# Reshaping a minibinder for a TIGR03089 family protein

The target is a TIGR03089 family protein from Actinomycetes, possibly just one domain of it.

Target sequence: MRAVERTPADLLSSALAADPGRPLVTFYDDATGERVELSVATFANWVAKTANLLQGDLAAAPGGRVALLLPAHWQTAVWLLACASVGAVADVGGDPAAADVVVSGPDTLEAARACSGERVALALRPLGGRFPQPPAGFADYAVEVPSQGDRFAPYAPVDPEEPALIVAGAEYTAAEVVERARADAPGLDLTGPGSRLLSGLPYDTWEGLSAGLYAPLAAGGSVVLCRHLDRLDEDALAKRIESERVTATAR

The site spans the strands and turn around Tyr28 to Glu37, a helix bearing Thr42 to Lys49, the Arg125 to Arg130 loop, the Ala142 to Asp150 stretch, and Ser243 and Glu244. A 67-residue minibinder meets it with two helices.

Starting binder: MSEEEIKREISRILQELYQILQNLYNNVERAKRETDDEESKEIYKEMLKIIQEMMNNIQDIFEELYR

A model of the two together, with the target as the first chain:
């Protein structure tokens, strides 16, 4: 049933209605050894709060540009879906000087200062925790997000035919993101609720975003998203594939 | 039980605690927003501060587990 799913936010709503308790994103960082797992319900809760932050305090409107200076990470996935939920354009690796909002990890704070609009900083700590010392000139996401409502309705309608994503110089409408994700799913062996794709691809290409978020979501499967996967040797990767019940890989 | 299996179980528990505290924070924040009583608002403000400190501590414990 794809007729009612015209935006990435619609894909998340469908996943939530089908099985809120199943894993959606299992995140590894092989530089630290951390593992964090979000169910559909937990991921949707983060998305709702972040979308409320966007449309409320950050005053993001449909068509507004949100530069995401973030690695492949479960928090990045949250922001991508939050942007889609409010009709903002997620500009992956975009120019902060051209953005209405910039969202920066800890390694890109200085570049992000070029944004004259709203500046948000993510510490990228495993559970979404705050900076030990808040970076000056930025809203600390972890300080702002707990007070946000966990029920979301967009202030203005989201038009699936308007731009939703910019990555690697290409612009996609919300509908195109959904259609491309569905088209990719068969080649990634994503065949429904039991499918579980391990991806080590970065988020700076469509292929990485598709494998690491959109295609698993569109297919009703789940993703094992691996940051710094090059730090993991072949035997350890094989053990992860077995223990996580991975059904396919993209790396 | 291997060290890795123990770490995964501790990590799972810490993640669950953090999510419970976020939900608690949201509910106390809603209560603060909805009350007309200034004394109640001050109590809720203090509760929110305590809950945030608890969340910060859980994050710190999680990170220590992997150091």
């Amino acid at each position: 049933m794809r007729a009612v799913e015209r935006t990435p936010a619609d894909l998340l709503s469908s996943a939530l209605a089908a099985d809120p308790g199943r894993p959606l994103v299992t995140f590894y960082d092989d530089a630290t050894g951390e593992r964090v797992e979000l169910s559909v319900a937990t991921f949707a809760n983060w998305v709702a709060k972040t979308a409320n932050l966007l449309q409320g305090d950050l005053a993001a409107a449909p068509g507004g540009r949100v530069a995401l200076l973030l690695p492949a990470h479960w928090q990045t996935a949250v922001w991508l879906l939050a942007c889609a939920s409010v009709g903002a354009v997620a500009d992956v690796g975009g120019d902060p000087a051209a953005a209405d909002v910039v969202v920066s990890g800890p390694d890109t704070l200085e570049a992000a200062r070029a944004c004259s609009g709203e500046r948000v900083a993510l510490a990228l700590r495993p559970l979404g925790g705050r900076f030990p010392q808040p970076p000056a000139g930025f809203a600390d996401y972890a300080v702002e997000v707990p007070s946000q409502g966990d029920r979301f309705a967009p202030y203005a309608p989201v038009d699936p035919e308007e731009p939703a994503l910019i990555v690697a110089g290409a612009e996609y409408t919300a509908a195109e993101v959904v259609e491309r994700a569905r088209a990719d799913a068969p080649g990634l062996d994503l065949t429904g609720p039991g499918s579980r794709l391990l991806s080590g691809l970065p988020y700076d290409t469509w292929e990485g975003l598709s494998a690491g978020l959109y295609a698993p979501l569109a297919a009703g499967g789940s993703v094992v998203l691996c940051r710094h996967l090059d730090r993991l040797d072949e035997d350890a990767l094989a053990k992860r594939i077995e223990s996580e019940r991975v059904t396919a890989t993209a790396r | 039980m291997s060290e890795e299996e123990i770490k995964r179980e501790i990590s799972r528990i810490l993640q669950e605690l953090y999510q419970i505290l976020q939900n608690l924070y949201n509910n106390v924040e809603r209560a603060k927003r909805e009350t007309d009583d200034e004394e109640s608002k001050e109590i809720y403000k203090e509760m929110l501060k305590i809950i945030q400190e608890m969340m910060n501590n859980i994050q710190d414990i999680f990170e220590e587990l992997y150091r």

Nothing here is measured: every structure and outcome is a prediction. Each candidate makes substitutions in the incumbent, the best binder so far, and is compared with it.

1. Does R8F make a stronger binder or a weaker one? A much weaker one, by prediction. In the binder's first helix, Arg8 hydrogen-bonds to the target's Tyr28 and forms a salt bridge with Glu244, despite lying near the like-charged Arg35. Phenylalanine rests against Tyr28 and Arg35, which apparently cannot repay the lost polar bonds.

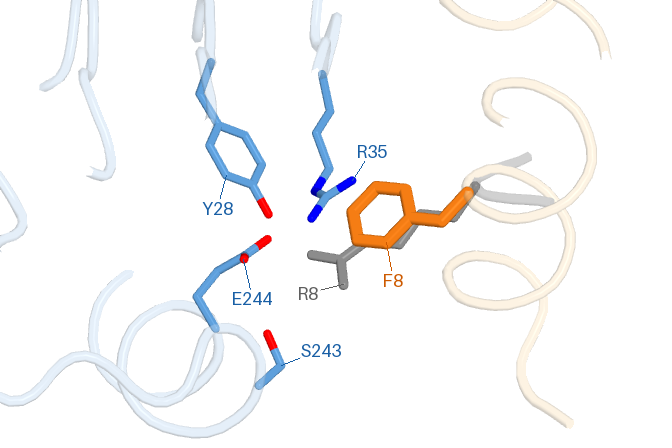
R8F beside the target's Tyr28, Arg35 and Glu244, with the old side chain gray, the new one orange and target residues blue. Each close-up shows one of several predicted models, with close polar atoms joined by dashes; the discussion ignores those that don't recur across predictions.

2. Do Q19L and Y66D together improve, impair or maintain binding? They likely impair it severely. Leu19, in the first helix, still touches the target's Thr42 but lacks glutamine's hydrogen bond to it. Near the second helix's end, Tyr66 covers the target's Gly33 and Glu34, whereas aspartate reaches only Glu34, a fellow acid. Either change could be responsible.

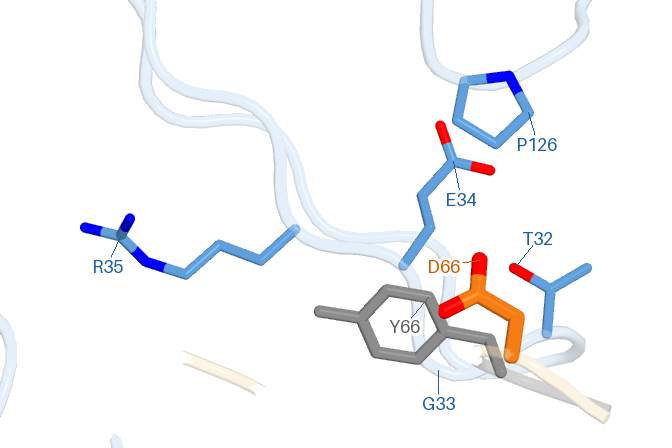
Y66D with the target's Gly33, Glu34 and Arg35.

3. Do R8W and Q19M affect binding? They seem to: predicted binding improves. Trp8 gives up arginine's polar bonds and lies against the target's Arg35, Ser243 and Glu244. Met19 trades the hydrogen bond to Thr42 for packing on Asn45 and Trp46. Both reach surfaces that phenylalanine and leucine missed, which may explain the gain, though neither is tested alone. This pair becomes part of the incumbent.

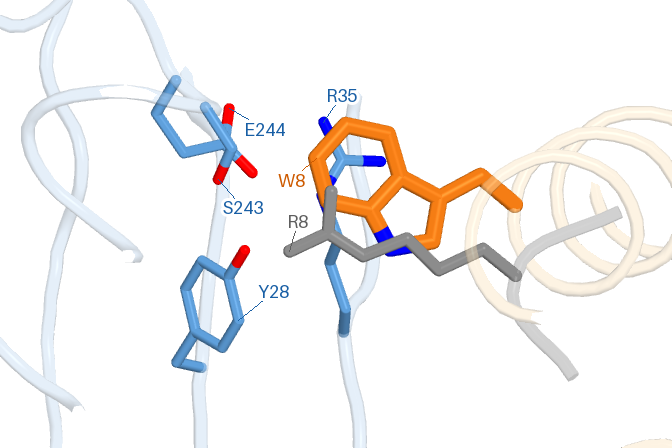
R8W with the target's Tyr28, Arg35, Ser243 and Glu244.

4. Is a candidate with Q15E and I58R worth synthesizing for tighter binding? No, it is predicted to bind far worse. The binder's Gln15 sits against the target's Val36 and Leu127 and hydrogen-bonds to the Glu37 backbone, while Ile58, in the second helix, grazes Leu127. New charges near this greasy patch may be costly, but the candidate's placement is too uncertain to read contacts from.

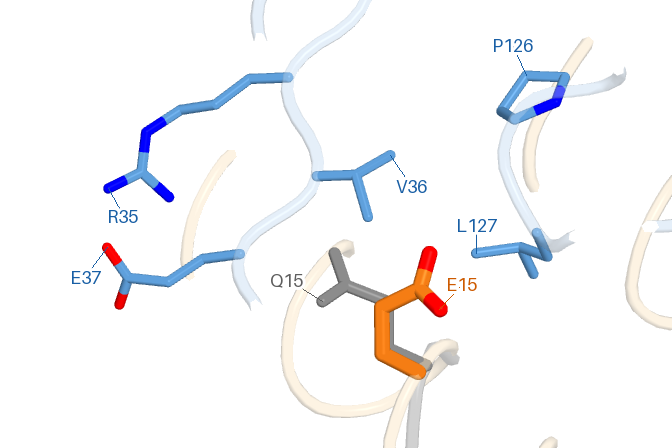
Q15E, laid onto the earlier design's pose, near the target's Val36, Glu37 and Leu127.

5. Does S11Y reduce affinity? Yes, predicted affinity falls sharply. Ser11, in the first helix, only brushes the target's Arg35, and tyrosine finds no lasting partner. The binder's Tyr18 also leaves the target's Trp46, although Tyr66 picks up Pro126. The bulky ring may disturb how the helix sits.

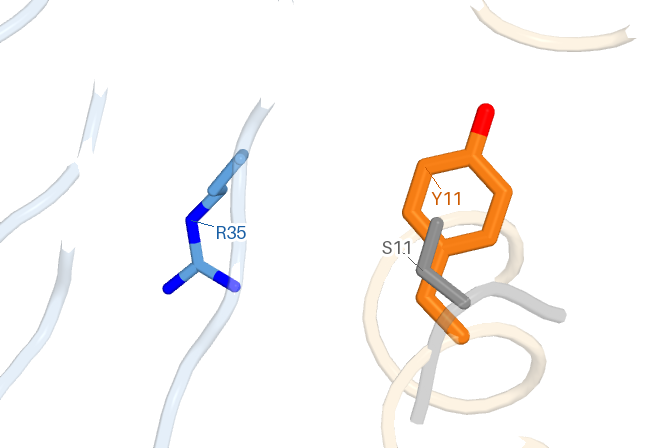
S11Y near the target's Arg35.

6. Would Q52F make this a poorer binder? No, the prediction is a better one. Gln52, in the second helix, leans on the target's Arg130. Phenylalanine keeps that contact and adds Val143, plausibly because its flat ring suits both arginine's long side chain and a nonpolar valine. The binder's Gln59 also gains a hydrogen bond to the target's Gly128 backbone. Phe52 is carried forward.

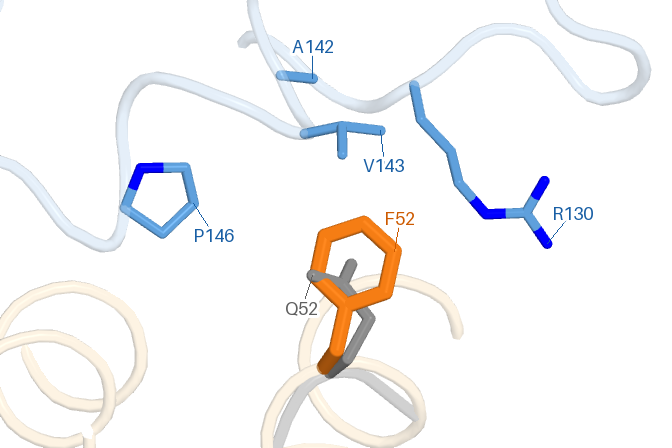
Q52F with the target's Arg130 and Val143.

7. Do N23Q and N56Y give a stronger binder or a weaker one? A far weaker one is expected. Asn23, in the first helix, skims the target's Asn45, Lys49 and Asp150, and glutamine holds no steady contact. In the second helix, Tyr56 still packs against the target's Arg130 but loses asparagine's hydrogen bond to it. That loss may matter, though the two effects cannot be separated.

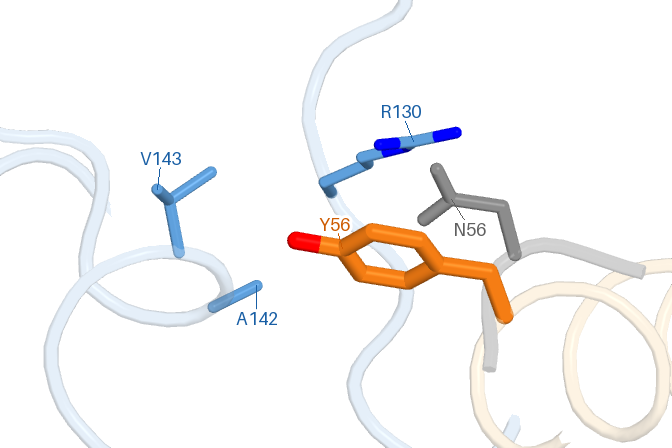
N56Y with the target's Arg130, Ala142 and Val143.

8. Does Q59R improve, impair or maintain binding? It likely impairs it badly. From the second helix, Gln59 hydrogen-bonds to the target's backbone at Leu127, Gly128 and Gly129. Arginine stays against the glycines but bonds to the Ala142 backbone instead, and the binder's Trp8 slips off Ser243 and Glu244. The loop seems to suit a neutral amide, which can both donate and accept hydrogen bonds.

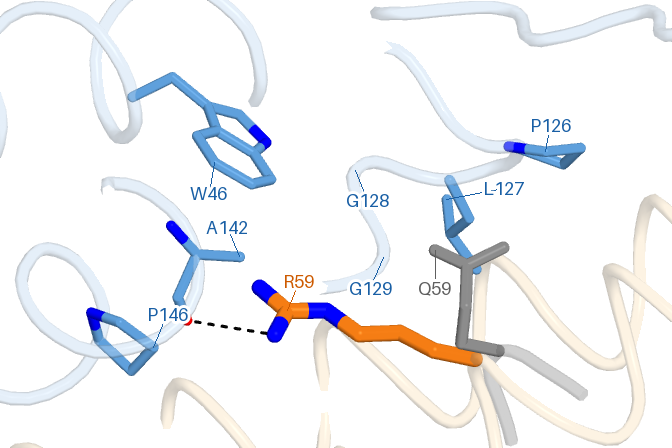
Q59R with the target's Leu127, Gly128, Gly129 and Ala142.

9. Does E4T affect binding? It doesn't appear to, in the prediction. Glu4, near the binder's N-terminus, forms a salt bridge with the target's Lys239, while threonine makes no persistent contact. A charge pair at the rim, probably exposed to water, may be worth little. The incumbent keeps Glu4.

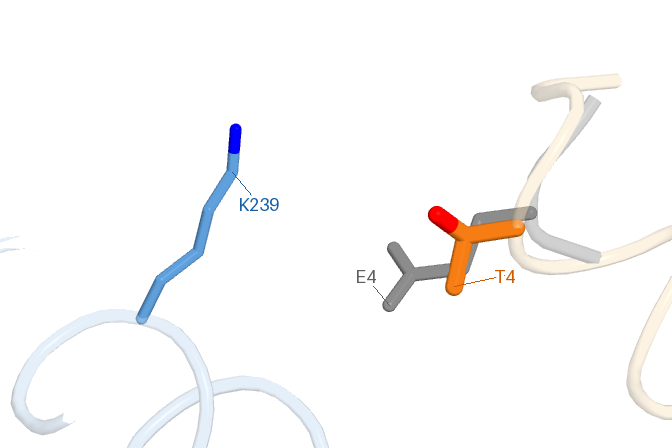
E4T near the target's Lys239.

10. Is F62A worth making for tighter binding? Probably not, as predicted binding looks unchanged. Phe62, in the second helix, covers the target's Val36, Pro126 and Leu127, and alanine retains only Leu127. Neighbors may compensate: the binder's Tyr66 gains Pro126 and a hydrogen bond to the Arg35 backbone, and Tyr18 reaches Gly128. Phe62 stays.

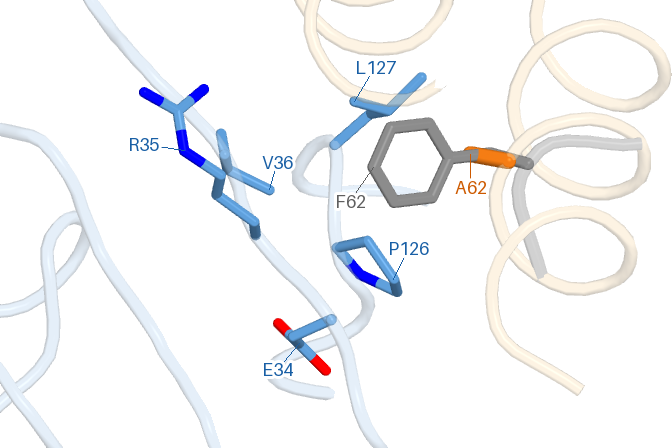
F62A with the target's Val36, Pro126 and Leu127.

11. Does E63Y reduce affinity? Yes, modelled affinity drops steeply. Glu63, in the second helix, forms a salt bridge with the target's Arg125 and rests on Pro126, while tyrosine hardly reaches either. The binder's Asp60 and Gln59 lose Arg125 too, and Gln59 loses its bond to Gly129. Glu63 may therefore hold the arginine in place for its neighbors.

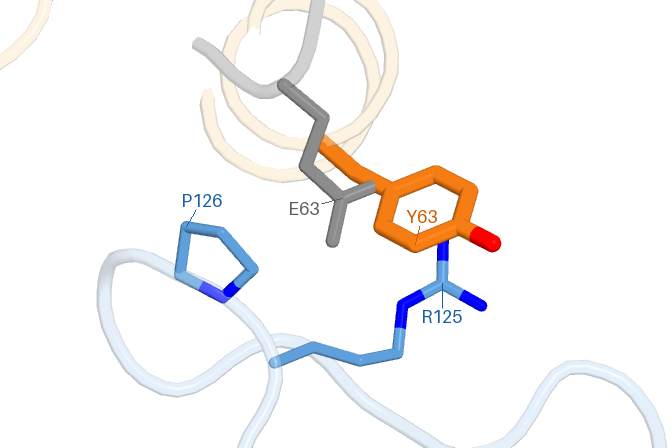
E63Y with the target's Arg125 and Pro126.

12. Would D60Y make this a poorer binder? No, it is predicted to be about as good as before. The binder's Asp60 also pairs with the target's Arg125, which tyrosine merely grazes. This time no other contacts go, suggesting that Glu63 is the more important acid. The substitution is not kept.

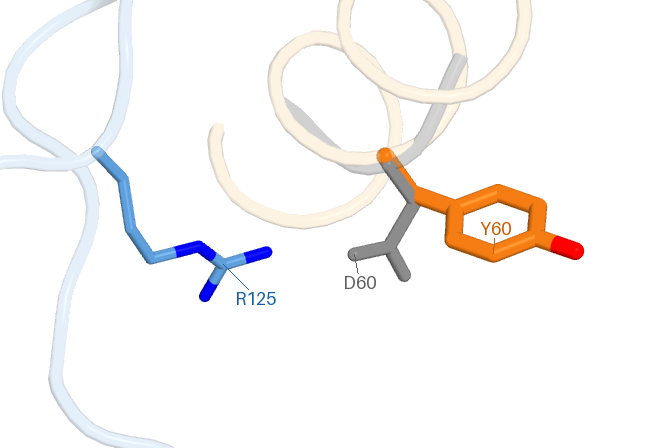
D60Y near the target's Arg125.

13. Is the Q15I candidate a stronger binder or a weaker one? A stronger one, by prediction. Isoleucine still packs against the target's Val36 but gives up glutamine's contact with Leu127 and its hydrogen bond to the Glu37 backbone. A nonpolar side chain may be cheaper to bury beside valine, though the contacts alone do not explain the gain. Ile15 joins the incumbent.

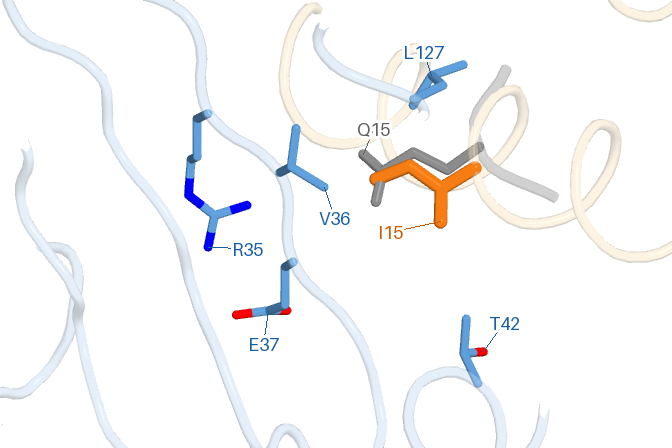
Q15I with the target's Val36, Glu37 and Leu127.

14. Does Y66F improve, impair or maintain binding? It likely maintains it. Like the binder's Tyr66, phenylalanine lies over the target's Gly33 and Glu34, and it also touches Arg35. The hydroxyl therefore looks dispensable, and the incumbent stays as it is.

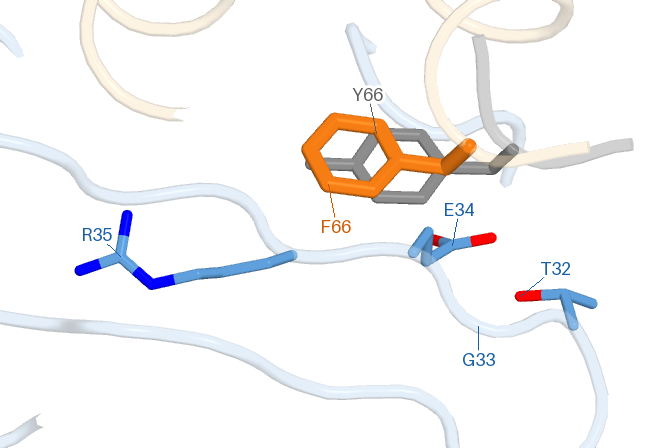
Y66F with the target's Gly33, Glu34 and Arg35.

15. Does N26H affect binding? Not noticeably, by prediction. Asn26, in the first helix, hydrogen-bonds to the target's backbone at Pro146 and Ser147 and packs against Ser147 and Gln148. Histidine loses the main-chain bond to Pro146 but adds packing and a backbone bond at Gly149. The exchange seems even, and Asn26 remains.

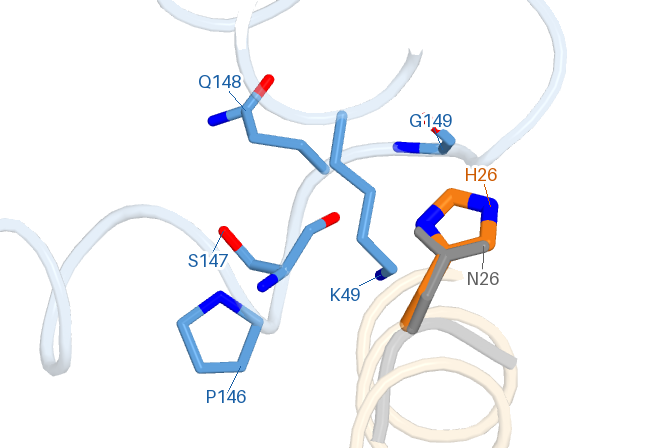
N26H with the target's Pro146, Ser147, Gln148 and Gly149.

The best design overall carries R8W, Q15I, Q19M and Q52F. It is predicted to bind far better than the start, with a confidently modelled interface.

Final binder: MSEEEIKWEISRILIELYMILQNLYNNVERAKRETDDEESKEIYKEMLKIIFEMMNNIQDIFEELYR

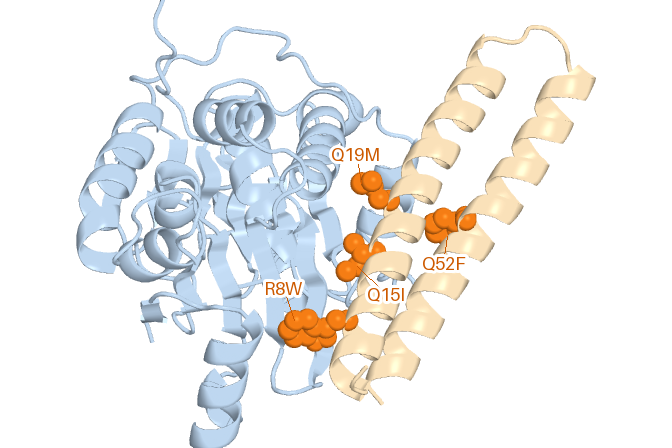
The final complex, with the target pale blue, the binder pale orange and side chains that differ from the start as orange spheres.

What does this target want? The predictions favor nonpolar side chains at well-placed binder positions: isoleucine at 15 against the target's Val36, phenylalanine at 52 against Arg130 and Val143, and, as a pair, tryptophan at 8 over Arg35, Ser243 and Glu244 with methionine at 19 by Thr42 and Asn45. They also favor a polar grip on the target's Arg125 loop, with the binder's Gln59 bonding to its backbone and Glu63 pairing with the arginine.

Binder positions 4, 60 and 62 each tolerate the replacement tried, 26 accepts histidine, and 66 takes tyrosine or phenylalanine. The predictions argue against phenylalanine at 8, tyrosine at 11 or 63, and arginine at 59. They also disfavor Q19L with Y66D, Q15E with I58R, and N23Q with N56Y, although blame within each pair is unresolved.